Interviewer: At the heart of this site, one glutamate on a target helix meets three binder side chains at once. The target is receptor-interacting serine/threonine-protein kinase 1-like isoform X1 from Pocillopora verrucosa, possibly just one domain, and the binder is a nanobody.

Target: MNYSFKDNSDTADDSPRKRRRSSSPSSSDPERNRSTAAPVKAGVPSNDELEDLSLELGGKWEELGGRLGFNQAAITCFDQDYRGLKKKAFKMLMAWKQREGFKATYKVLCDALCDKKVQCALLAEQFCCE

Starting nanobody: QVQLVESGGGLVQAGGSLRLSCAASGSIFYLSKAGWYRQAPGKQREVVATSGYLGSTSYADSVKGRFTISRDNDKNTVDLQMNNLKPEDTADYYCRAFVRLSADDLGEYWGQGTQVTVSS

Computed backbone of the complex, before any changes:
């Protein structure tokens, strides 16, 4: 069942059938995949949103940091300076936001999360899309 | 299997209040981001409010100050308190949640919807 419903595809929306499995799925639903195309939010993520994201990243925080423009020396500093995956991710994300200012947009974050080396498309949808 | 079940919809006069509740059932590690969406007849579905696991919240401009989202991470529920309701709030309201099933397994789910009708 390739359940992704669109904004205007509300028939049978009573049905719990619109679930998605998250085991290694592609980012696209093969048939009615328009519900996965929710628009990316404008603006900059709040600090609270970045903390929520840091909880979910797990070991992916290093690859995400690379896609957000941190070189390996910087990644190593985050890894050595902080304990625990959530804290490492959060400090990296906060450093990114501070460095980029108004350019630390949901769009940039979404693209980084969806990068083939990061492979966090559902997190991108969760944190960057409407 | 995971299900989101909404309750609390109904008919109310303008100026009144309703509380919507969304409960997640099934084998769940925790609810991640969850929220409420609505769709009025002839309109596109829109986000109303969202709540993150650690307490982030976001509201549509049209409901700020009138609606309050809250969550209970122990009961896996996300509620929407709707005060000072207006006829333009009339819509089907849908719970949406990202649900952590295991360390490596995150899913997205929608409820079946609950109707809110605000009469003038």
């Amino acid at each position: 069942m390739n359940y992704s419903f669109k904004d205007n595809s509300d028939t049978a929306d009573d049905s719990p059938r619109k679930r998605r499995r998250s085991s290694s799925p592609s980012s696209s639903d093969p048939e009615r995949n328009r519900s996965t195309a929710a628009p990316v939010k404008a603006g900059v993520p709040s600090n609270d949103e970045l903390e929520d994201l840091s909880l979910e990243l797990g070991g992916k925080w290093e690859e995400l940091g690379g896609r957000l423009g941190f070189n390996q020396a910087a990644i190593t500093c985050f890894d050595q300076d902080y304990r625990g995956l959530k804290k490492k991710a959060f400090k990296m994300l906060m450093a990114w936001k501070q460095r980029e200012g108004f350019k630390a947009t949901y769009k940039v974050l979404c693209d980084a999360l969806c990068d083939k080396k990061v492979q966090c498309a559902l997190l991108a949808e969760q944190f960057c899309c409407e | 299997q995971v299900q989101l079940v909404e309750s609390g919809g109904g008919l109310v006069q303008a100026g009144g209040s309703l509380r919507l509740s969304c409960a997640a059932s099934g084998s769940i590690f925790y609810l991640s981001k969850a929220g409420w969406y609505r769709q009025a007849p002839g309109k596109q579905r829109e986000v109303v409010a969202t709540s993150g696991y650690l307490g982030s919240t976001s509201y549509a401009d049209s409901v700020k100050g009138r609606f309050t989202i809250s969550r209970d991470n122990d009961k896996n529920t996300v509620d929407l308190q709707m005060n000072n309701l207006k006829p333009e709030d009339t819509a089907d309201y849908y719970c949406r949640a990202f649900v952590r099933l295991s360390a490596d397994d995150l899913g997205e789910y929608w409820g079946q919807g609950t109707q809110v009708t605000v009469s003038s």

Designer: That is the target's Glu56, contacted by the nanobody's Tyr30, Ser32 and Arg100, numbering sequentially along each chain. All structures and binding changes here are computed predictions, not laboratory measurements. Each design is compared with the reference, the best so far.

Interviewer: Do Gly52Asp and Leu106Val improve recognition?

Designer: Gly52 in CDR2 grazes the target's Asp52, and Leu106 in CDR3 rests against its Leu122 and Leu123. Predicted recognition worsens sharply, with no reliable placement. Aspartate may repel aspartate, and valine may fall short, but their effects aren't separated.

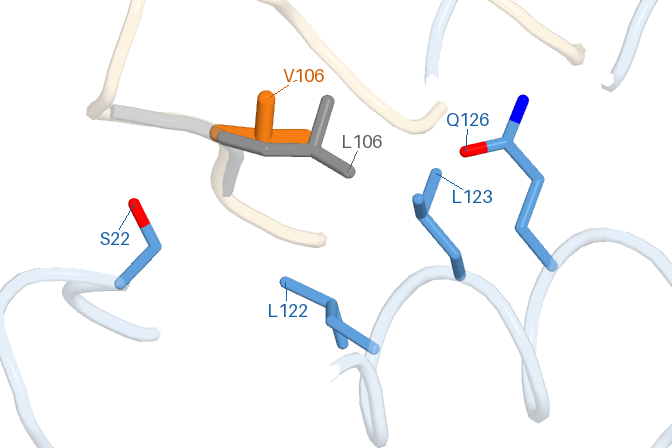
Leu106Val overlaid on the earlier pose near target Leu122 and Leu123, with the old side chain gray, the new orange and target residues blue. In every panel, a dashed line is a polar contact in that particular model; some don't hold up in repeat predictions, and the text doesn't count them.

Interviewer: Should Ser32Gly with Phe98Tyr count as a gain of binding?

Designer: Ser32 in CDR1 hydrogen-bonds to target Glu56 and Gln126; Phe98 in CDR3 contacts Leu122, Glu125 and Gln126. The pair is predicted to lose binding heavily. The pose moves, Tyr98 loses Glu125, and glycine lacks the hydroxyl for serine's bonds. Either edit could be responsible.

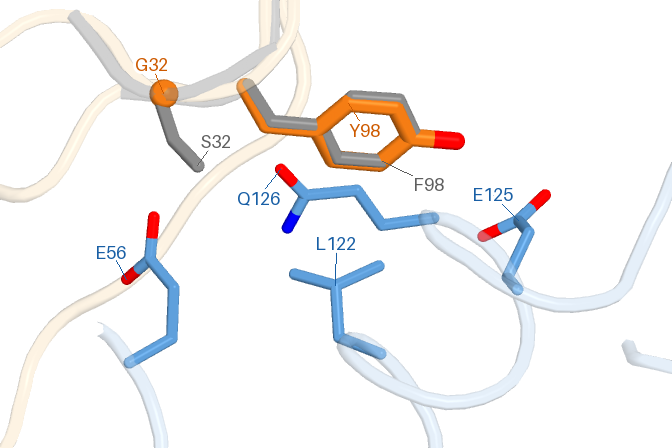
Ser32Gly and Phe98Tyr near target Glu56, Leu122 and Gln126, with the old binder overlaid on the new pose.

Interviewer: Would Ser32Tyr bind better or worse?

Designer: It replaces the same serine bridging Glu56 and Gln126, and is predicted to be far worse. No convincing complex forms. Tyrosine offers a hydroxyl, but probably on too bulky a frame.

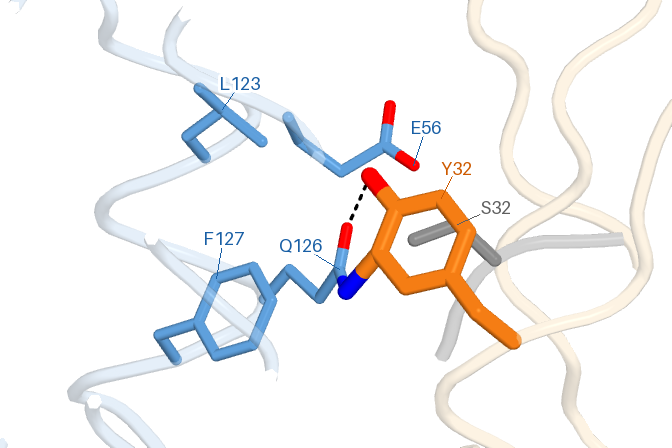
Ser32Tyr near target Glu56, Gln126 and Phe127.

Interviewer: Can I order Ser32His with Gly55Lys without losing binding?

Designer: Besides that serine, this changes CDR2's Gly55, which brushes target Asp52. No, expected binding drops steeply, and the placement is uncertain. Histidine may crowd the serine's spot, leaving lysine's own effect unknown.

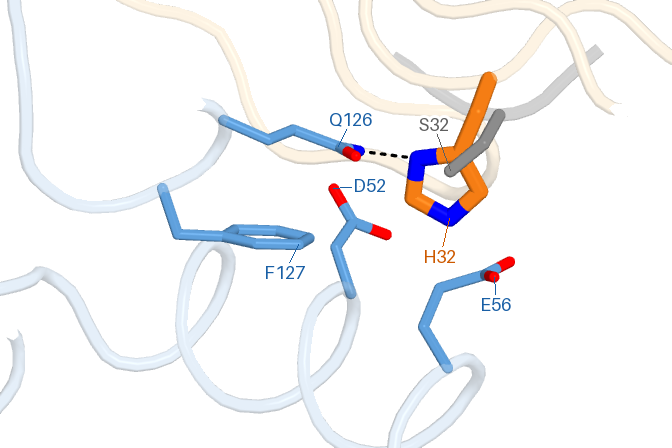
Ser32His near target Asp52, Glu56 and Gln126.

Interviewer: What does Phe98Leu do to affinity?

Designer: The ring lies against target Leu122, Glu125 and Gln126. The edit raises predicted affinity and becomes the reference. Leucine keeps Leu122 and Gln126, and its smaller size may let the nanobody resettle. Binder Lys33 gains target Phe127, Val47 replaces Tyr37 against Glu130, and Tyr53's backbone bonds to Asp52. Ser32 lets go of Gln126, and Leu106 of Leu122.

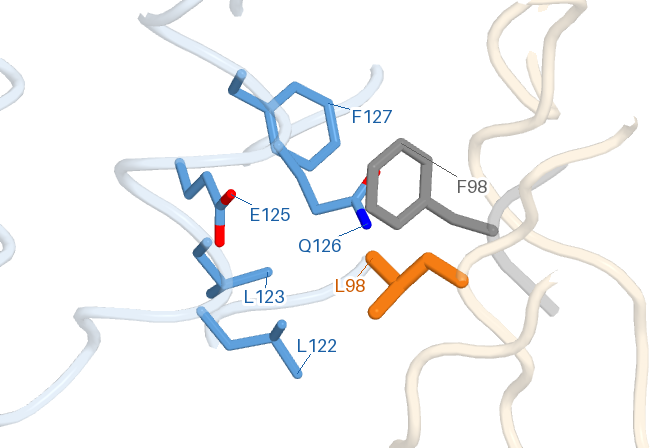
Phe98Leu near target Leu122, Glu125 and Gln126.

Interviewer: Is binding impaired by Leu98Ile?

Designer: Leu98 sits against target Leu122 and Gln126. Yes, it is severely impaired in the prediction, with no dependable pose. The volume is unchanged, so isoleucine's branching beside the backbone may be the obstacle.

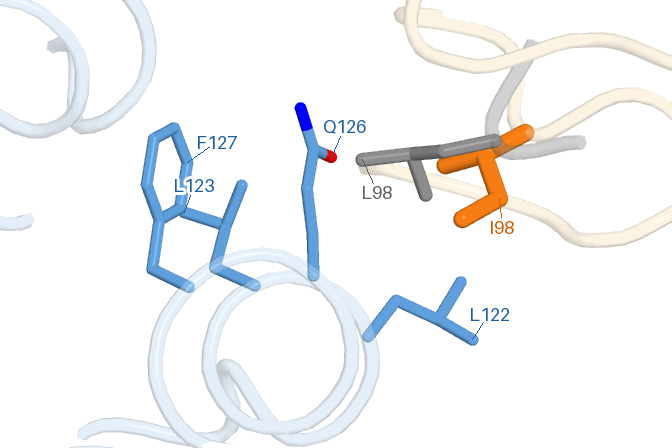
Leu98Ile near target Leu122, Gln126 and Phe127.

Interviewer: Does Leu98Ala improve recognition?

Designer: It trims the same leucine touching Leu122 and Gln126. Predicted recognition is about the same, so leucine stays. Alanine keeps only Gln126, but the pose adjusts and binder Leu106 picks up target Leu122 and Leu123, perhaps compensating.

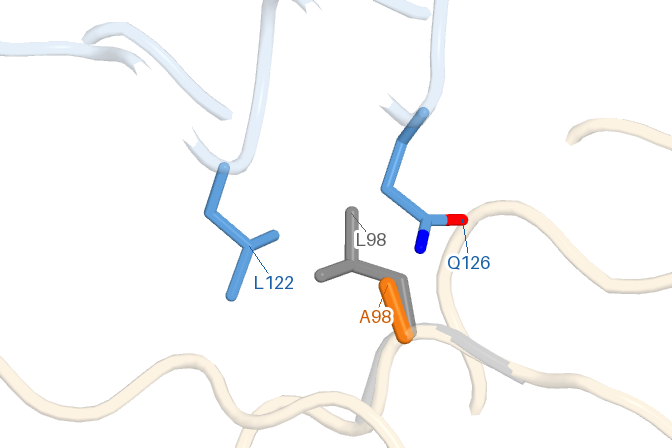
Leu98Ala near target Leu122 and Gln126, with the old binder overlaid on the new pose.

Interviewer: Is Ser32Phe a gain-of-binding edit?

Designer: Ser32 now hydrogen-bonds only to target Glu56. The model predicts a large loss and cannot place the binder confidently. Phenylalanine adds bulk and removes the hydrogen-bond donor, probably both unwelcome beside this carboxylate.

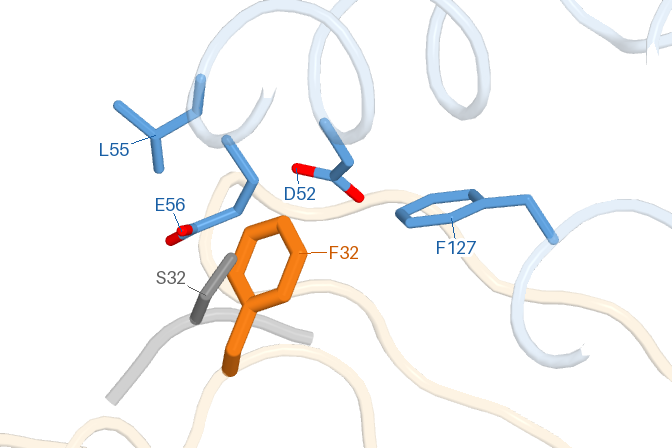
Ser32Phe near target Leu55, Glu56 and Phe127.

Interviewer: Would Gly107Ala with Glu108Gln bind better or worse?

Designer: In CDR3, Gly107 skims target Leu122. Glu108 touches Leu122 and bonds to Gln126, but sits near the like-charged Glu125. The pair is predicted to bind better and becomes the reference. In a shifted pose, Gln108 keeps Leu122 and Gln126 and adds hydrogen bonds to the target loop at Asn33 and Arg34. Ala107 meets target Arg32, which also forms a salt bridge with binder Asp105. Removing the repulsion plausibly helps, though alanine may contribute.

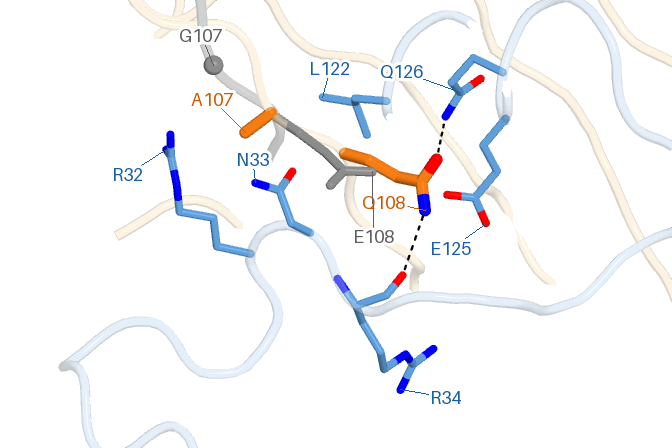
Gly107Ala and Glu108Gln near target Arg32, Asn33, Arg34 and Glu125.

Interviewer: Can I order Leu101Ala with Leu106Asp and keep binding?

Designer: In CDR3, Leu101 lightly touches target Arg32, and Leu106 now leans on Glu56. No, expected binding falls a long way, without a trustworthy pose. Aspartate beside Glu56 could be repelled, although losing Leu101 may also matter.

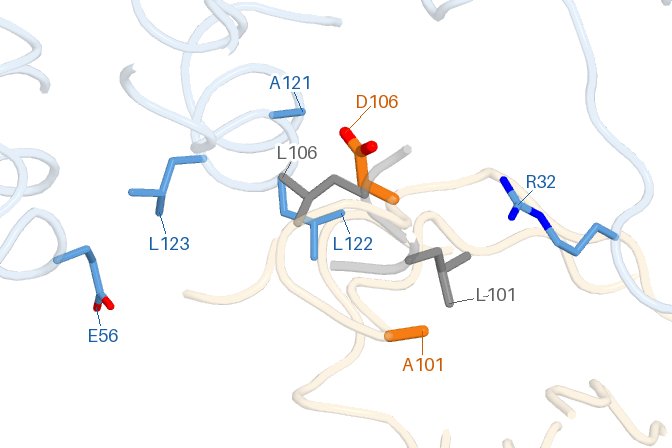
Leu101Ala and Leu106Asp near target Arg32, Glu56 and Leu123.

Interviewer: What do Tyr53Arg and Gly55Asn do to affinity?

Designer: Tyr53 in CDR2 contacts target Leu55 and bonds to Asp52 through its backbone; Gly55 hardly reaches Asp52. Together they raise predicted affinity, and both carry forward. Arg53 preserves tyrosine's contacts, while Asn55 touches Asp48, hydrogen-bonds to Glu51 and adds a backbone bond to Asp52. An amide and a positive charge should both suit this acidic helix, so the credit stays unassigned.

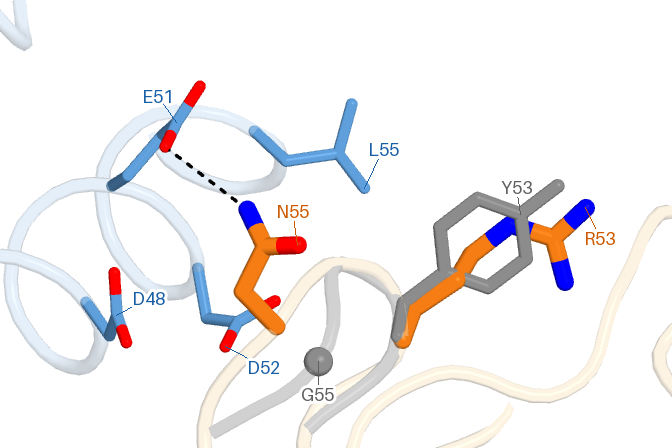
Tyr53Arg and Gly55Asn near target Asp48, Glu51, Asp52 and Leu55.

Interviewer: Is binding impaired by Leu54His with Arg96Gln?

Designer: Leu54 in CDR2 nestles against target Glu51, Asp52 and Leu55, with a backbone bond to Asp52. Arg96 in CDR3 forms a salt bridge with Glu125. Yes, predicted binding suffers greatly. The binder moves, His54 merely grazes Gln126, and Gln96 finds no steady partner. Two likely anchors disappear together.

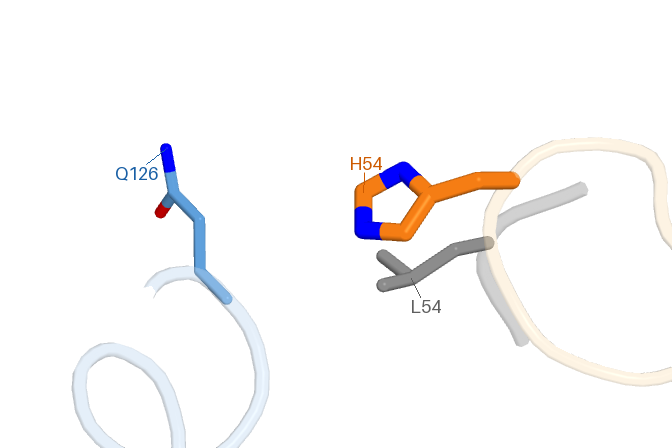
Leu54His near target Gln126, with the old binder overlaid on the new pose.

Interviewer: Do Gly52Tyr and Ser56Asn improve recognition?

Designer: Binder Gly52 only brushes target Asp52, while Ser56, also in CDR2, bonds to it and touches Asp48 and Glu49. Modelled recognition is far worse, with no credible arrangement. Both replacements are larger and may prevent the loop from lying close to the helix.

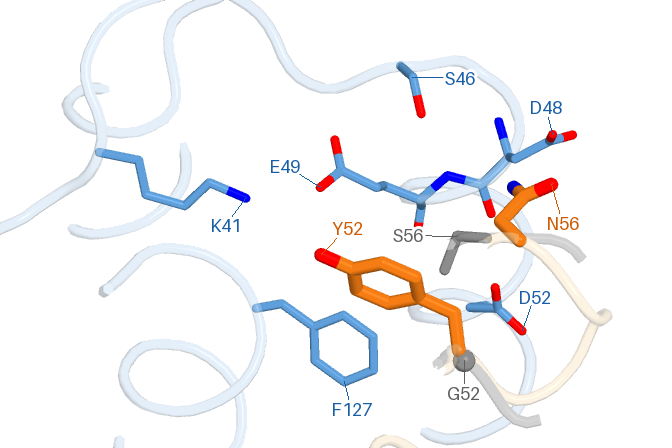
Gly52Tyr and Ser56Asn overlaid on the earlier pose near target Asp48, Glu49 and Asp52.

Interviewer: Should Leu98Tyr with Gln108Glu count as a gain?

Designer: Leu98 now contacts target Leu122, Gln126 and Phe127. Gln108 holds Asn33, Arg34, Leu122 and Gln126. No, the pair is predicted to lose binding. In the altered pose, Tyr98 bonds to Glu125 but loses Phe127. Glu108 trades its partners for a backbone bond to target Arg20 and sits near Glu125, probably restoring the repulsion.

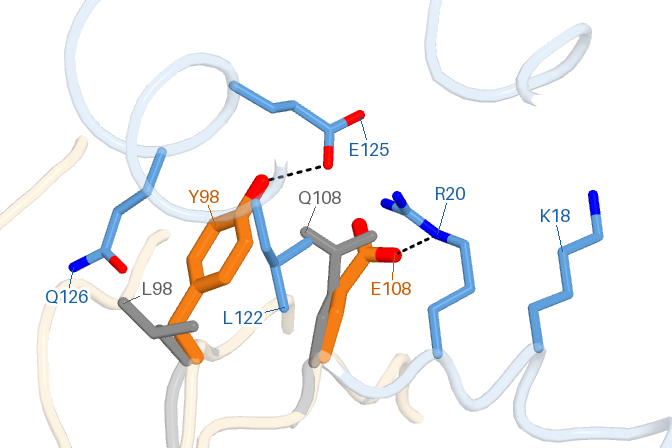
Leu98Tyr and Gln108Glu near target Arg20, Leu122 and Glu125, with the old binder overlaid on the new pose.

Interviewer: Would Arg53Tyr with Gln108Glu bind better or worse?

Designer: Arg53 contacts target Asp52 and Leu55, and Gln108 has those same loop and helix partners. The prediction is worse than the reference. Tyr53 keeps arginine's contacts, but the pose changes, Glu108 loses Asn33 and Arg34, and binder Asp105 loses its salt bridge. Glutamate near Glu125 is again the suspect, though never changed alone.

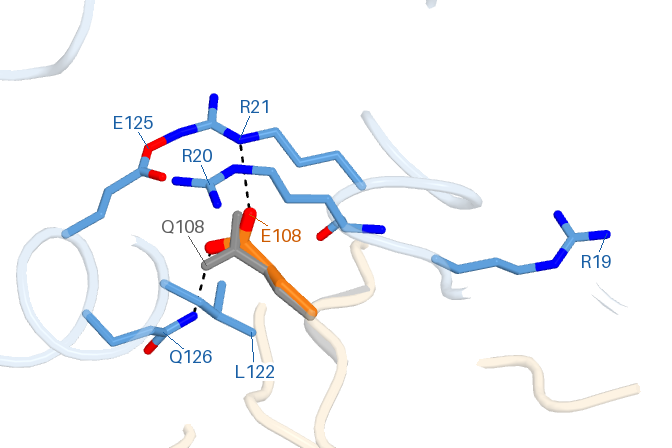
Gln108Glu near target Arg20, Glu125 and Gln126, with the old binder overlaid on the new pose.

Interviewer: Can I order Tyr30Met with Gln108Leu without losing binding?

Designer: Tyr30 in CDR1 lies against target Glu56 and hydrogen-bonds to it; Gln108 bonds to Asn33, Arg34 and Gln126. No, expected binding drops. The binder shifts, with Met30 touching target Leu55 instead. Leu108 contacts Gln126 and Glu31, bonding to the latter's backbone. Losing either polar side chain could explain the drop.

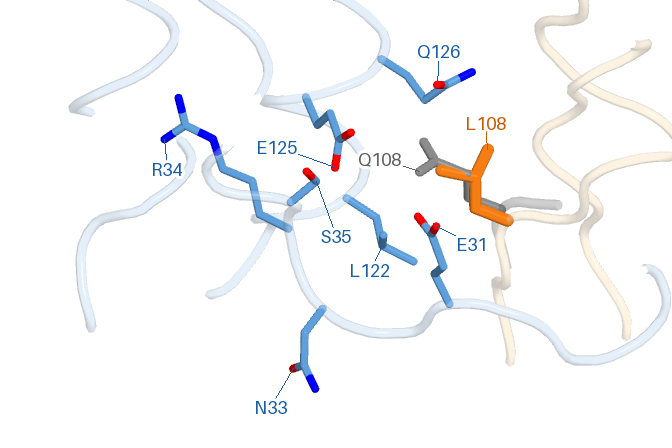
Gln108Leu near target Glu31, Asn33, Arg34 and Gln126.

Interviewer: Which design comes out best overall?

Designer: The one carrying Tyr53Arg, Gly55Asn, Phe98Leu, Gly107Ala and Glu108Gln. It is predicted to bind far better than the start, with a confidently modelled interface.

Final nanobody: QVQLVESGGGLVQAGGSLRLSCAASGSIFYLSKAGWYRQAPGKQREVVATSGRLNSTSYADSVKGRFTISRDNDKNTVDLQMNNLKPEDTADYYCRALVRLSADDLAQYWGQGTQVTVSS

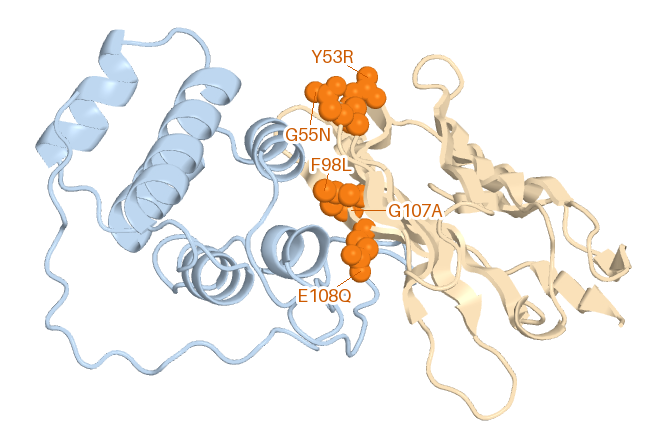
The final complex, with the target pale blue, the binder pale orange and side chains that differ from the start as orange spheres.

Interviewer: What does this target want from a binder?

Designer: The predictions favor hydrogen-bond donors and positive charges facing its acidic helices. Binder Tyr30, small Ser32 and Arg100 surround target Glu56. Arg53, Leu54, Asn55 and Ser56 combine polar bonds with nonpolar contact around target Asp52 and Leu55, and Arg96 pairs with Glu125.

Near target Leu122 and Gln126, they favor leucine at binder position 98, with alanine about equal, and leucine at 106. Ala107 and neutral, polar Gln108 engage the target's Arg32 to Arg34 loop, where binder Asp105 finds a positive partner.

They argue against aromatic rings at binder position 32 and isoleucine at 98. Less certainly, because those edits came in pairs, they disfavor enlarging Gly52 and placing acids at 106 or 108.